# Mutating a minibinder against UPF0225 protein NCTC5908_00995

The target was the UPF0225 protein NCTC5908_00995 from Pseudomonadota, or possibly one domain of it. Its binding site combined an aromatic-rich surface of helices and strands with neighboring loops.

Target sequence: MTALLDSNCPCQSQQTYQDCCGRFHASEQLPQTAEQLMRSRYAAYVLKNVPYIVETTVPRQQALLNVQAIQTWAENTQWLGLQILKTETLSKLQSAVEFNAVFQGEEGEQSHHERSIFVKIDGRWYFVDPTVPLPTMKQPCVCGSGKKFKHCCGGFL

Starting 63-residue minibinder: MTRLERAYEEMLEMLRSGLGTMFGAYFILRELKKKYNLTSEENRELKRMMKEAIEEMRRYYNQ

All structures and binding outcomes here were computed rather than measured. Each round mutated the baseline, meaning the best design up to that point. Mutated residues always belong to the binder, and their contact partners to the target.

## Round 1: Asn62 to Arg

Asn62, in helix 3, hydrogen-bonded to the backbone of target Leu157. The Arg variant was predicted to perform far better than the start and became the baseline. Arg kept the bond and also packed against Leu157, so its longer side chain probably helped, although contacts shifted elsewhere too.

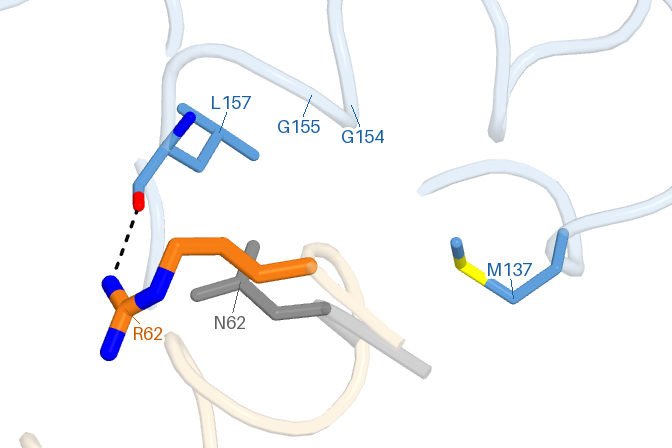
Asn62 to Arg near target Leu157, with the old side chain gray, the new one orange and target residues blue. Only one of the repeated predictions is pictured each time, with dashes for its possible hydrogen bonds; the discussion ignores those that don't recur across predictions.

## Round 2: Phe23 to Tyr, Arg30 to Ser, Gln63 to Trp

Loop residue Phe23 lay against target Trp79, Ala101 and His112, Arg30 in helix 2 met Glu106, and terminal Gln63 grazed Met137 and Lys150. The predicted effect on binding was a large reduction. The variant could not be placed reliably, leaving no contacts to explain why.

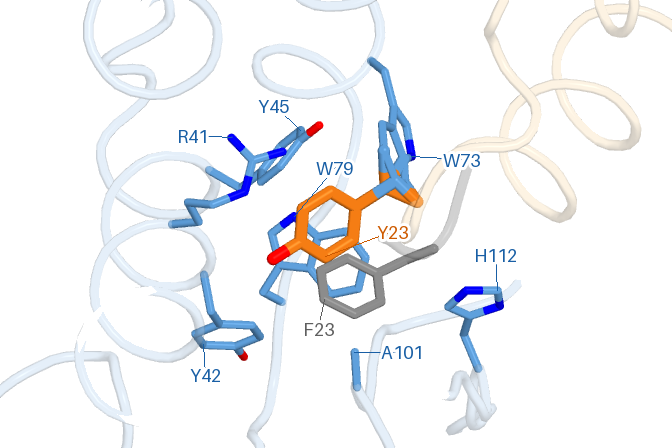
Phe23 to Tyr near target Trp79, Ala101 and His112.

## Round 3: Met22 to Arg, Tyr61 to Leu, Gln63 to Phe

Loop residue Met22 sat among target Met38, Tyr45, Trp73 and Phe99. Tyr61 in helix 3 contacted Leu134, Phe149 and Leu157, while Gln63 was peripheral. Modelled engagement waned sharply, with no dependable binding geometry. Burying a charge at position 22 was a plausible cause, but was not isolated.

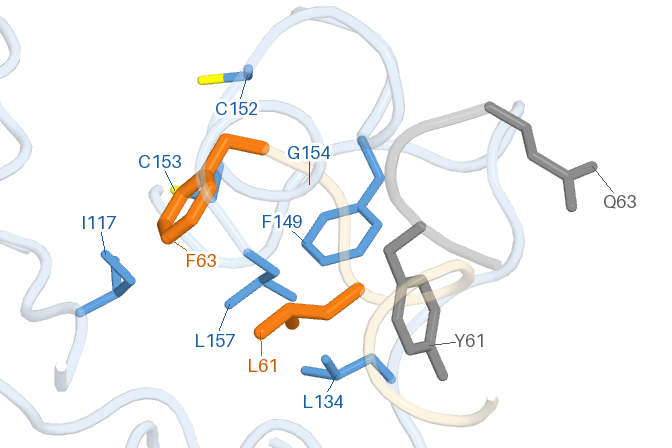
Gln63 to Phe and Tyr61 to Leu, laid onto the earlier design's pose near target Leu134, Phe149 and Leu157.

## Round 4: Arg16 to Pro, Tyr26 to Gln

Arg16 in helix 1 rested on target Pro133, while Tyr26 in helix 2 touched Phe103 and bonded to the Glu106 backbone. The variant was predicted to associate far less readily. Pro16 only skimmed the target, and Gln26 reached Trp73 and Phe103 without that bond. Either helix distortion or the lost ring could have been responsible.

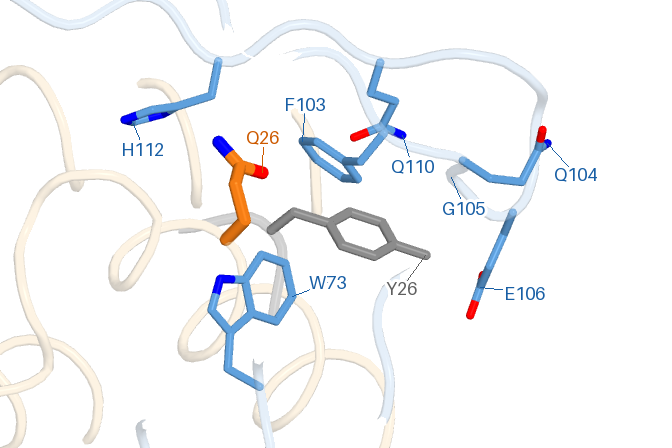
Tyr26 to Gln near target Trp73, Phe103 and Glu106.

## Round 5: Ser17 to Gln, Phe23 to Gly, Asn43 to Arg

Ser17 in helix 1 shared a backbone hydrogen bond with target Asn66, and Phe23 contacted Trp79, Ala101 and His112. Asn43 in helix 3 had no stable partner. Predicted affinity rose greatly, and all three mutations were carried forward.

Gln17 added packing and another bond to Asn66, Gly23 bonded to His112 through its backbone, and Arg43 found no steady contact. Glycine may have let the loop settle, but the credit could not be divided.

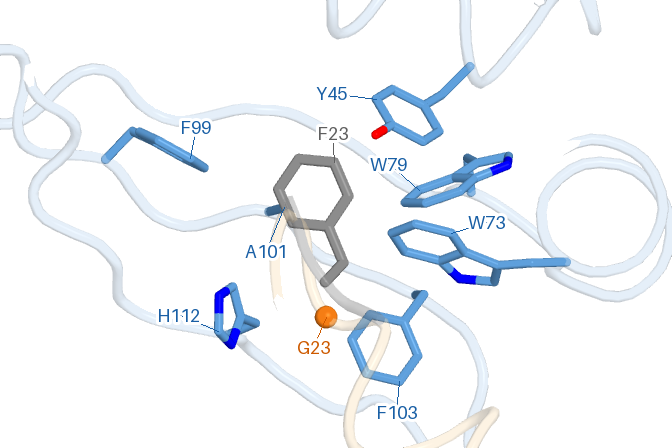
Phe23 to Gly near target Trp79 and His112.

## Round 6: Met22 to Leu, Phe27 to Pro

Met22 filled the target's aromatic pocket, now also touching Tyr42 and Trp79, and Phe27 in helix 2 leaned on Thr72 and Trp73. The variant was predicted to perform far worse and had no trustworthy placement. Proline, lacking a backbone NH, may have disrupted the helix.

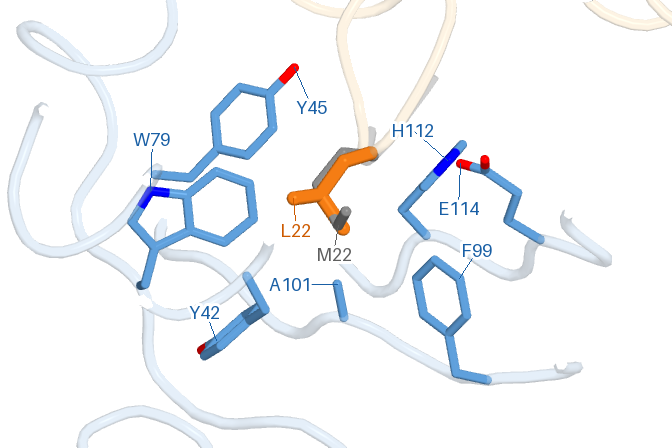
Met22 to Leu near target Tyr45, Trp79 and Phe99.

## Round 7: Leu15 to Phe, Leu19 to Phe, Thr21 to Gly

The backbone of Leu15, in helix 1, bonded to target Thr131. In the loop, Leu19 touched Ala69, Ile70 and Trp73, and Thr21 touched Phe127. The computed effect was a large reduction in binding. Phe15 packed against Thr131, but Phe19 lost Ile70 and Trp73 and Gly21 lost Phe127, suggesting a displaced loop.

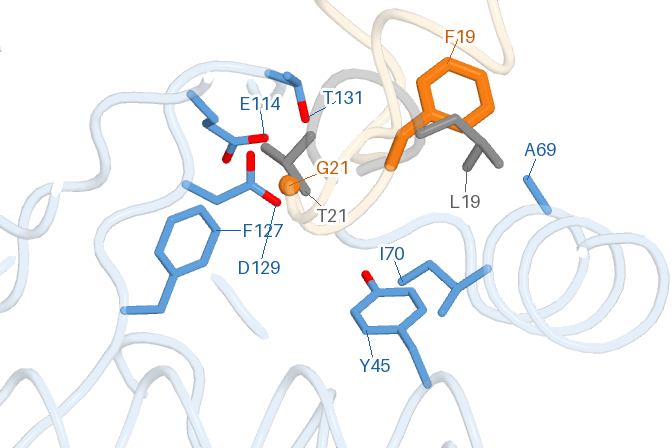
Leu19 to Phe and Thr21 to Gly near target Ala69, Ile70 and Phe127.

## Round 8: Arg16 to Glu, Gln17 to Ser, Arg30 to Asp

Arg16 contacted target Pro133, Gln17 held Asn66, and Arg30 bonded to the Asn76 backbone. Predicted engagement waned steeply. Glu16 hardly reached the target, Ser17 made only backbone bonds, and Asp30 sat near Glu106. Charge repulsion and lost packing may both have contributed.

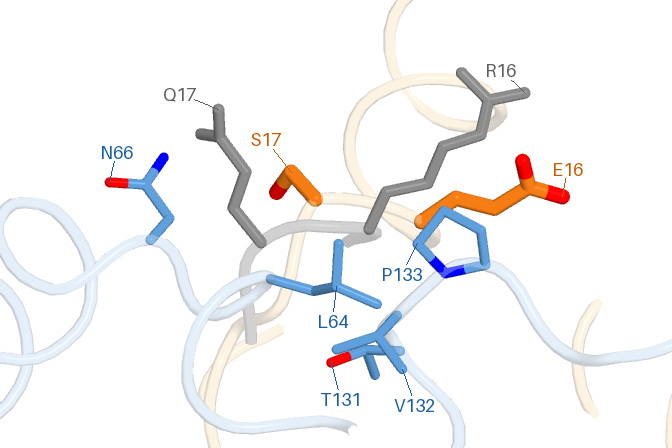
Gln17 to Ser and Arg16 to Glu near target Asn66 and Pro133.

## Round 9: Leu15 to Tyr

Leu15 offered a backbone bond to target Thr131. The Tyr variant was expected to associate far less readily than the baseline. Tyr kept the bond and packed against Thr131, but binder Ile54 and Met57 lost that residue, and binder Leu19 lost Trp73. The ring probably crowded the interface.

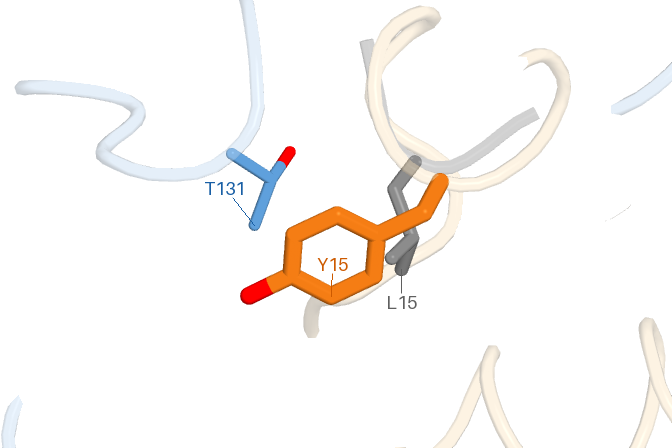
Leu15 to Tyr beside target Thr131.

## Round 10: Phe27 to Tyr

Phe27 lay against target Thr72 and Trp73. With Tyr, predicted affinity held about steady, and the baseline stayed. The ring still met Trp73, apparently the more important partner.

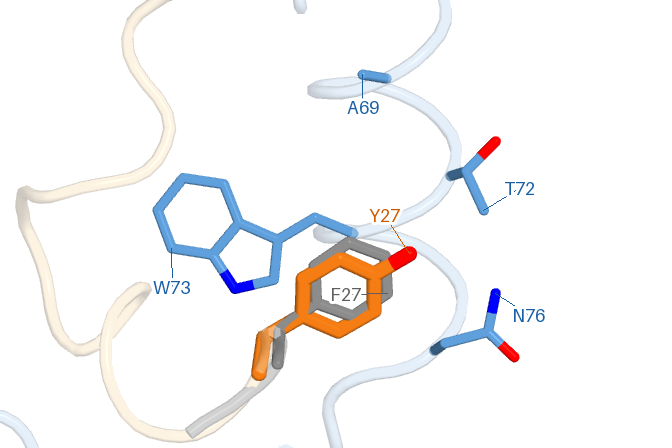
Phe27 to Tyr near target Thr72 and Trp73.

## Round 11: Leu15 to Thr, Met57 to Gln

Leu15 and helix 3 residue Met57 both contacted target Thr131. The variant was predicted to perform on par with the baseline and was not kept. Thr15 retained the backbone bond and packed against Thr131, while Gln57 bonded to the Pro130 backbone, perhaps offsetting lost packing.

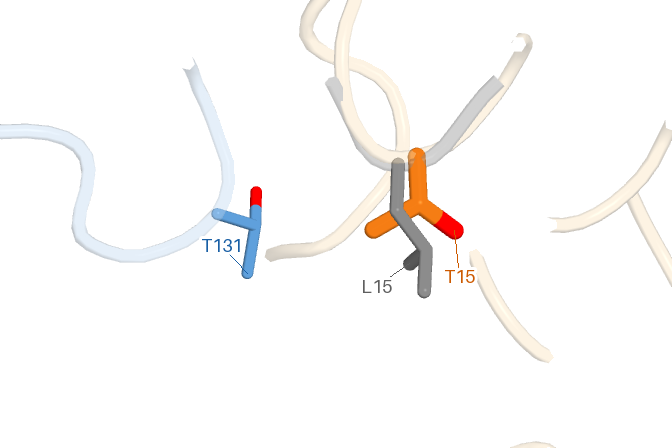
Leu15 to Thr beside target Thr131.

## Round 12: Gly18 to Leu, Thr21 to His, Phe27 to Met

Loop residue Gly18 brushed target residues including Leu65, Ile70 and Asp129. Thr21 touched Phe127, and Phe27 touched Thr72 and Trp73. The predicted effect was a large loss of binding, with no convincing complex. Position 18 may have lacked room for leucine, though this was not tested alone.

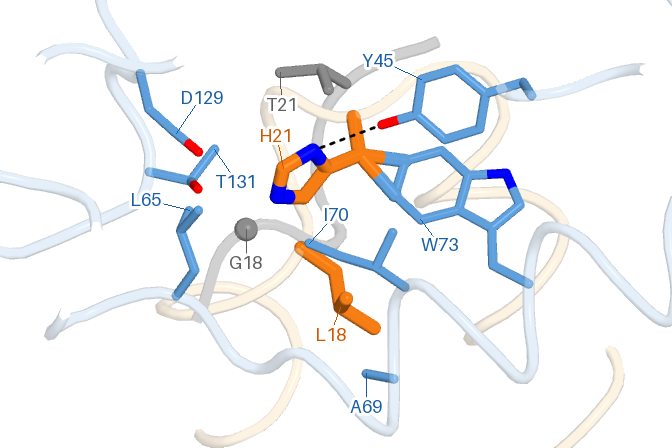
Thr21 to His and Gly18 to Leu near target Tyr45, Ile70 and Asp129.

## Round 13: Thr21 to Ile, Ala25 to Gln

Thr21 rested on target Phe127, while Ala25 in helix 2 had no consistent partner. Modelled engagement intensified, and both mutations joined the baseline. Ile21 packed against Glu114 and Phe127, Gln25 grazed His112, and binder Tyr26 gained contacts with Glu106 and Gln110. Added nonpolar surface at position 21 plausibly helped, but neither mutation was isolated.

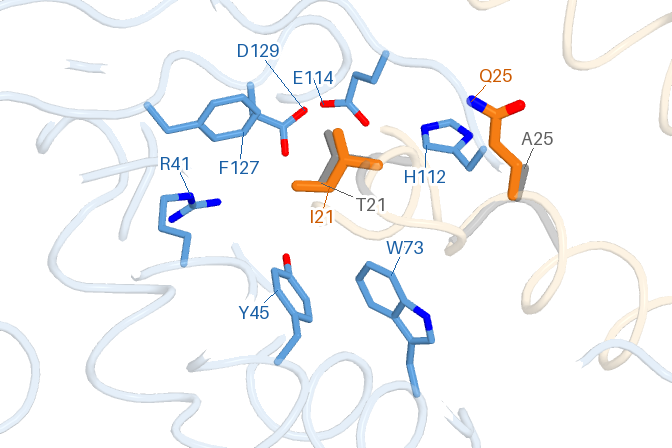
Thr21 to Ile and Ala25 to Gln near target His112, Glu114 and Phe127.

## Round 14: Arg58 to Val

Arg58 in helix 3 touched target Pro130 and bonded to the Leu157 backbone. The variant was predicted to associate about as readily, and the baseline stayed. Val scarcely reached either partner, suggesting those contacts were dispensable.

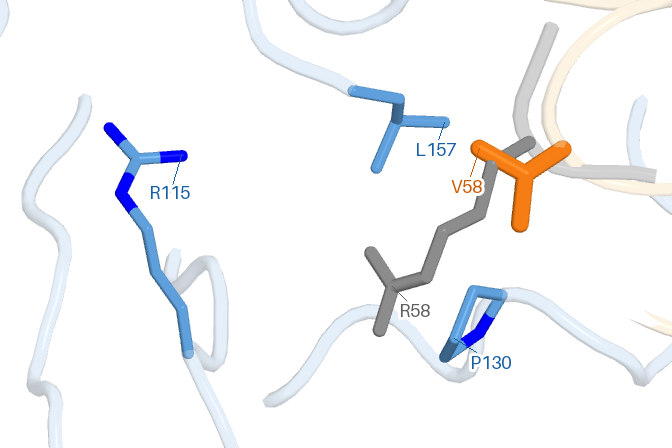
Arg58 to Val near target Pro130 and Leu157.

## Round 15: Gly23 to Phe, Gln63 to Asp

Gly23 skimmed target Trp73, Phe103 and His112, and Gln63 lay against Met137. Predicted affinity fell. Phe23 packed widely, including against Trp73, but binder Met22 lost Trp73, binder Tyr26 lost contacts with Glu106, and Asp63 hardly met Met137. The ring may have competed with Met22 for space.

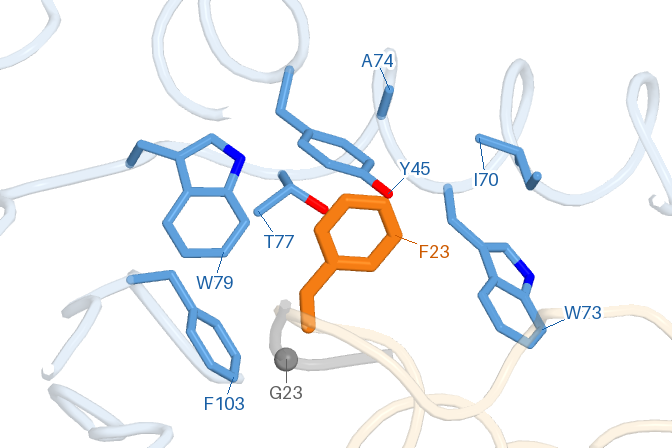
Gly23 to Phe near target Tyr45, Trp73 and Trp79.

## Round 16: Ile21 to Phe, Gly23 to His, Tyr61 to Gln

Ile21 contacted target Glu114 and Phe127, Gly23 made only glancing contacts, and Tyr61 touched Leu134, Phe149, Gly154 and Leu157. The variant was predicted to perform worse. Both new rings found packing partners, but Gln61 packed only against Leu134, and binder Met22 again lost Trp73. Loop crowding or the missing tyrosine could explain the decline.

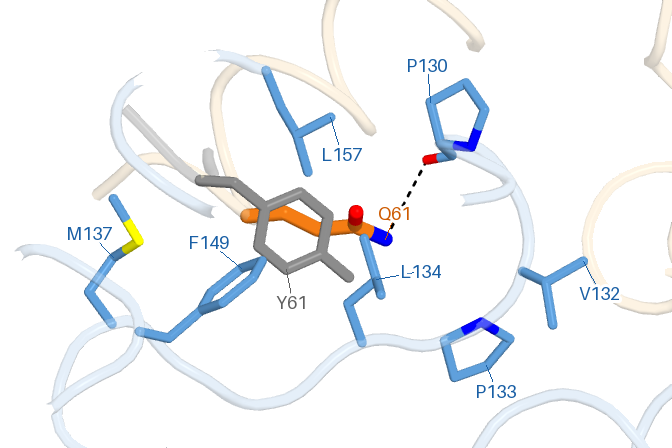
Tyr61 to Gln near target Leu134, Phe149 and Leu157.

## Round 17: Phe27 to Ser

Phe27 covered target Thr72 and Trp73. The computed effect of Ser was a reduction in binding. It hydrogen-bonded to Trp73, which apparently could not replace the ring's packing.

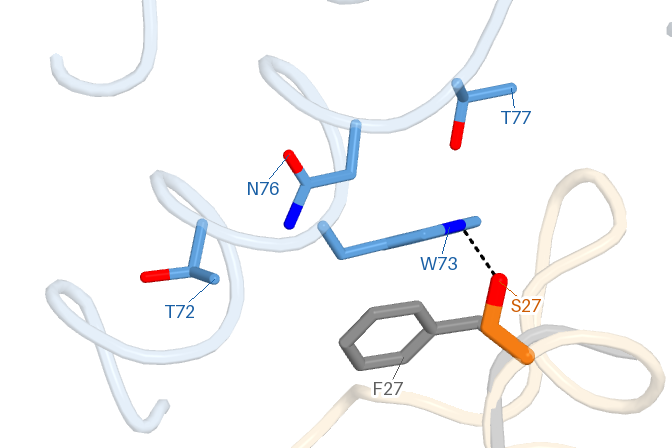
Phe27 to Ser near target Thr72 and Trp73.

## Round 18: Arg16 to Lys, Met22 to Leu

Arg16 touched target Pro133, and Met22 occupied the aromatic pocket. Predicted engagement persisted essentially unchanged, so the baseline stayed. Lys16 kept Pro133, and Leu22 kept Tyr45, Trp73, Trp79 and Phe99. Leucine's apparent fit pointed to Pro27 as the likelier problem in round 6.

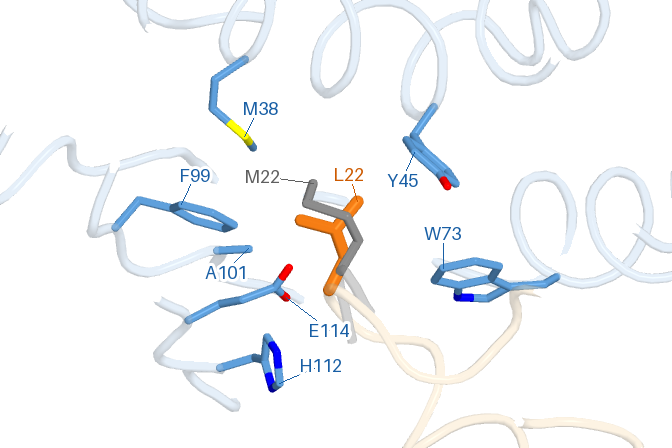
Met22 to Leu near target Tyr45, Trp73 and Phe99.

## What this target wants from a binder

The best design came from round 13 and was predicted to bind far better than the start. It carried Ser17 to Gln, Thr21 to Ile, Phe23 to Gly, Ala25 to Gln, Asn43 to Arg and Asn62 to Arg. In its modelled complex, Arg43 formed a salt bridge with target Glu106.

Final sequence: MTRLERAYEEMLEMLRQGLGIMGGQYFILRELKKKYNLTSEERRELKRMMKEAIEEMRRYYRQ

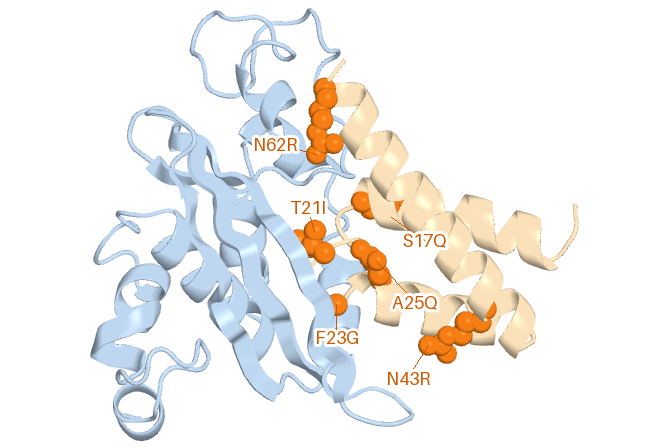
The final complex, with the target pale blue, the binder pale orange and side chains that differ from the start as orange spheres.

In the binder's loop, the predictions favor aliphatic side chains: Leu19 against target Ile70 and Trp73, Ile21 against Phe127, and Met or Leu at 22 in the aromatic pocket. They also lean toward glycine at 18 and 23 and Gln17 beside target Asn66, though all this evidence came from combined mutations.

On the helices, they favor an aromatic ring at 27 against target Trp73 and Arg62 beside Leu157. Binder Tyr26 and Tyr61 look worth keeping, while 57 and 58 appear more tolerant.

The predictions argue against aromatic bulk at 15 and serine at 27. Less directly, they discourage rings at 23, helix prolines, a charge at 22 and an acidic side chain near target Glu106.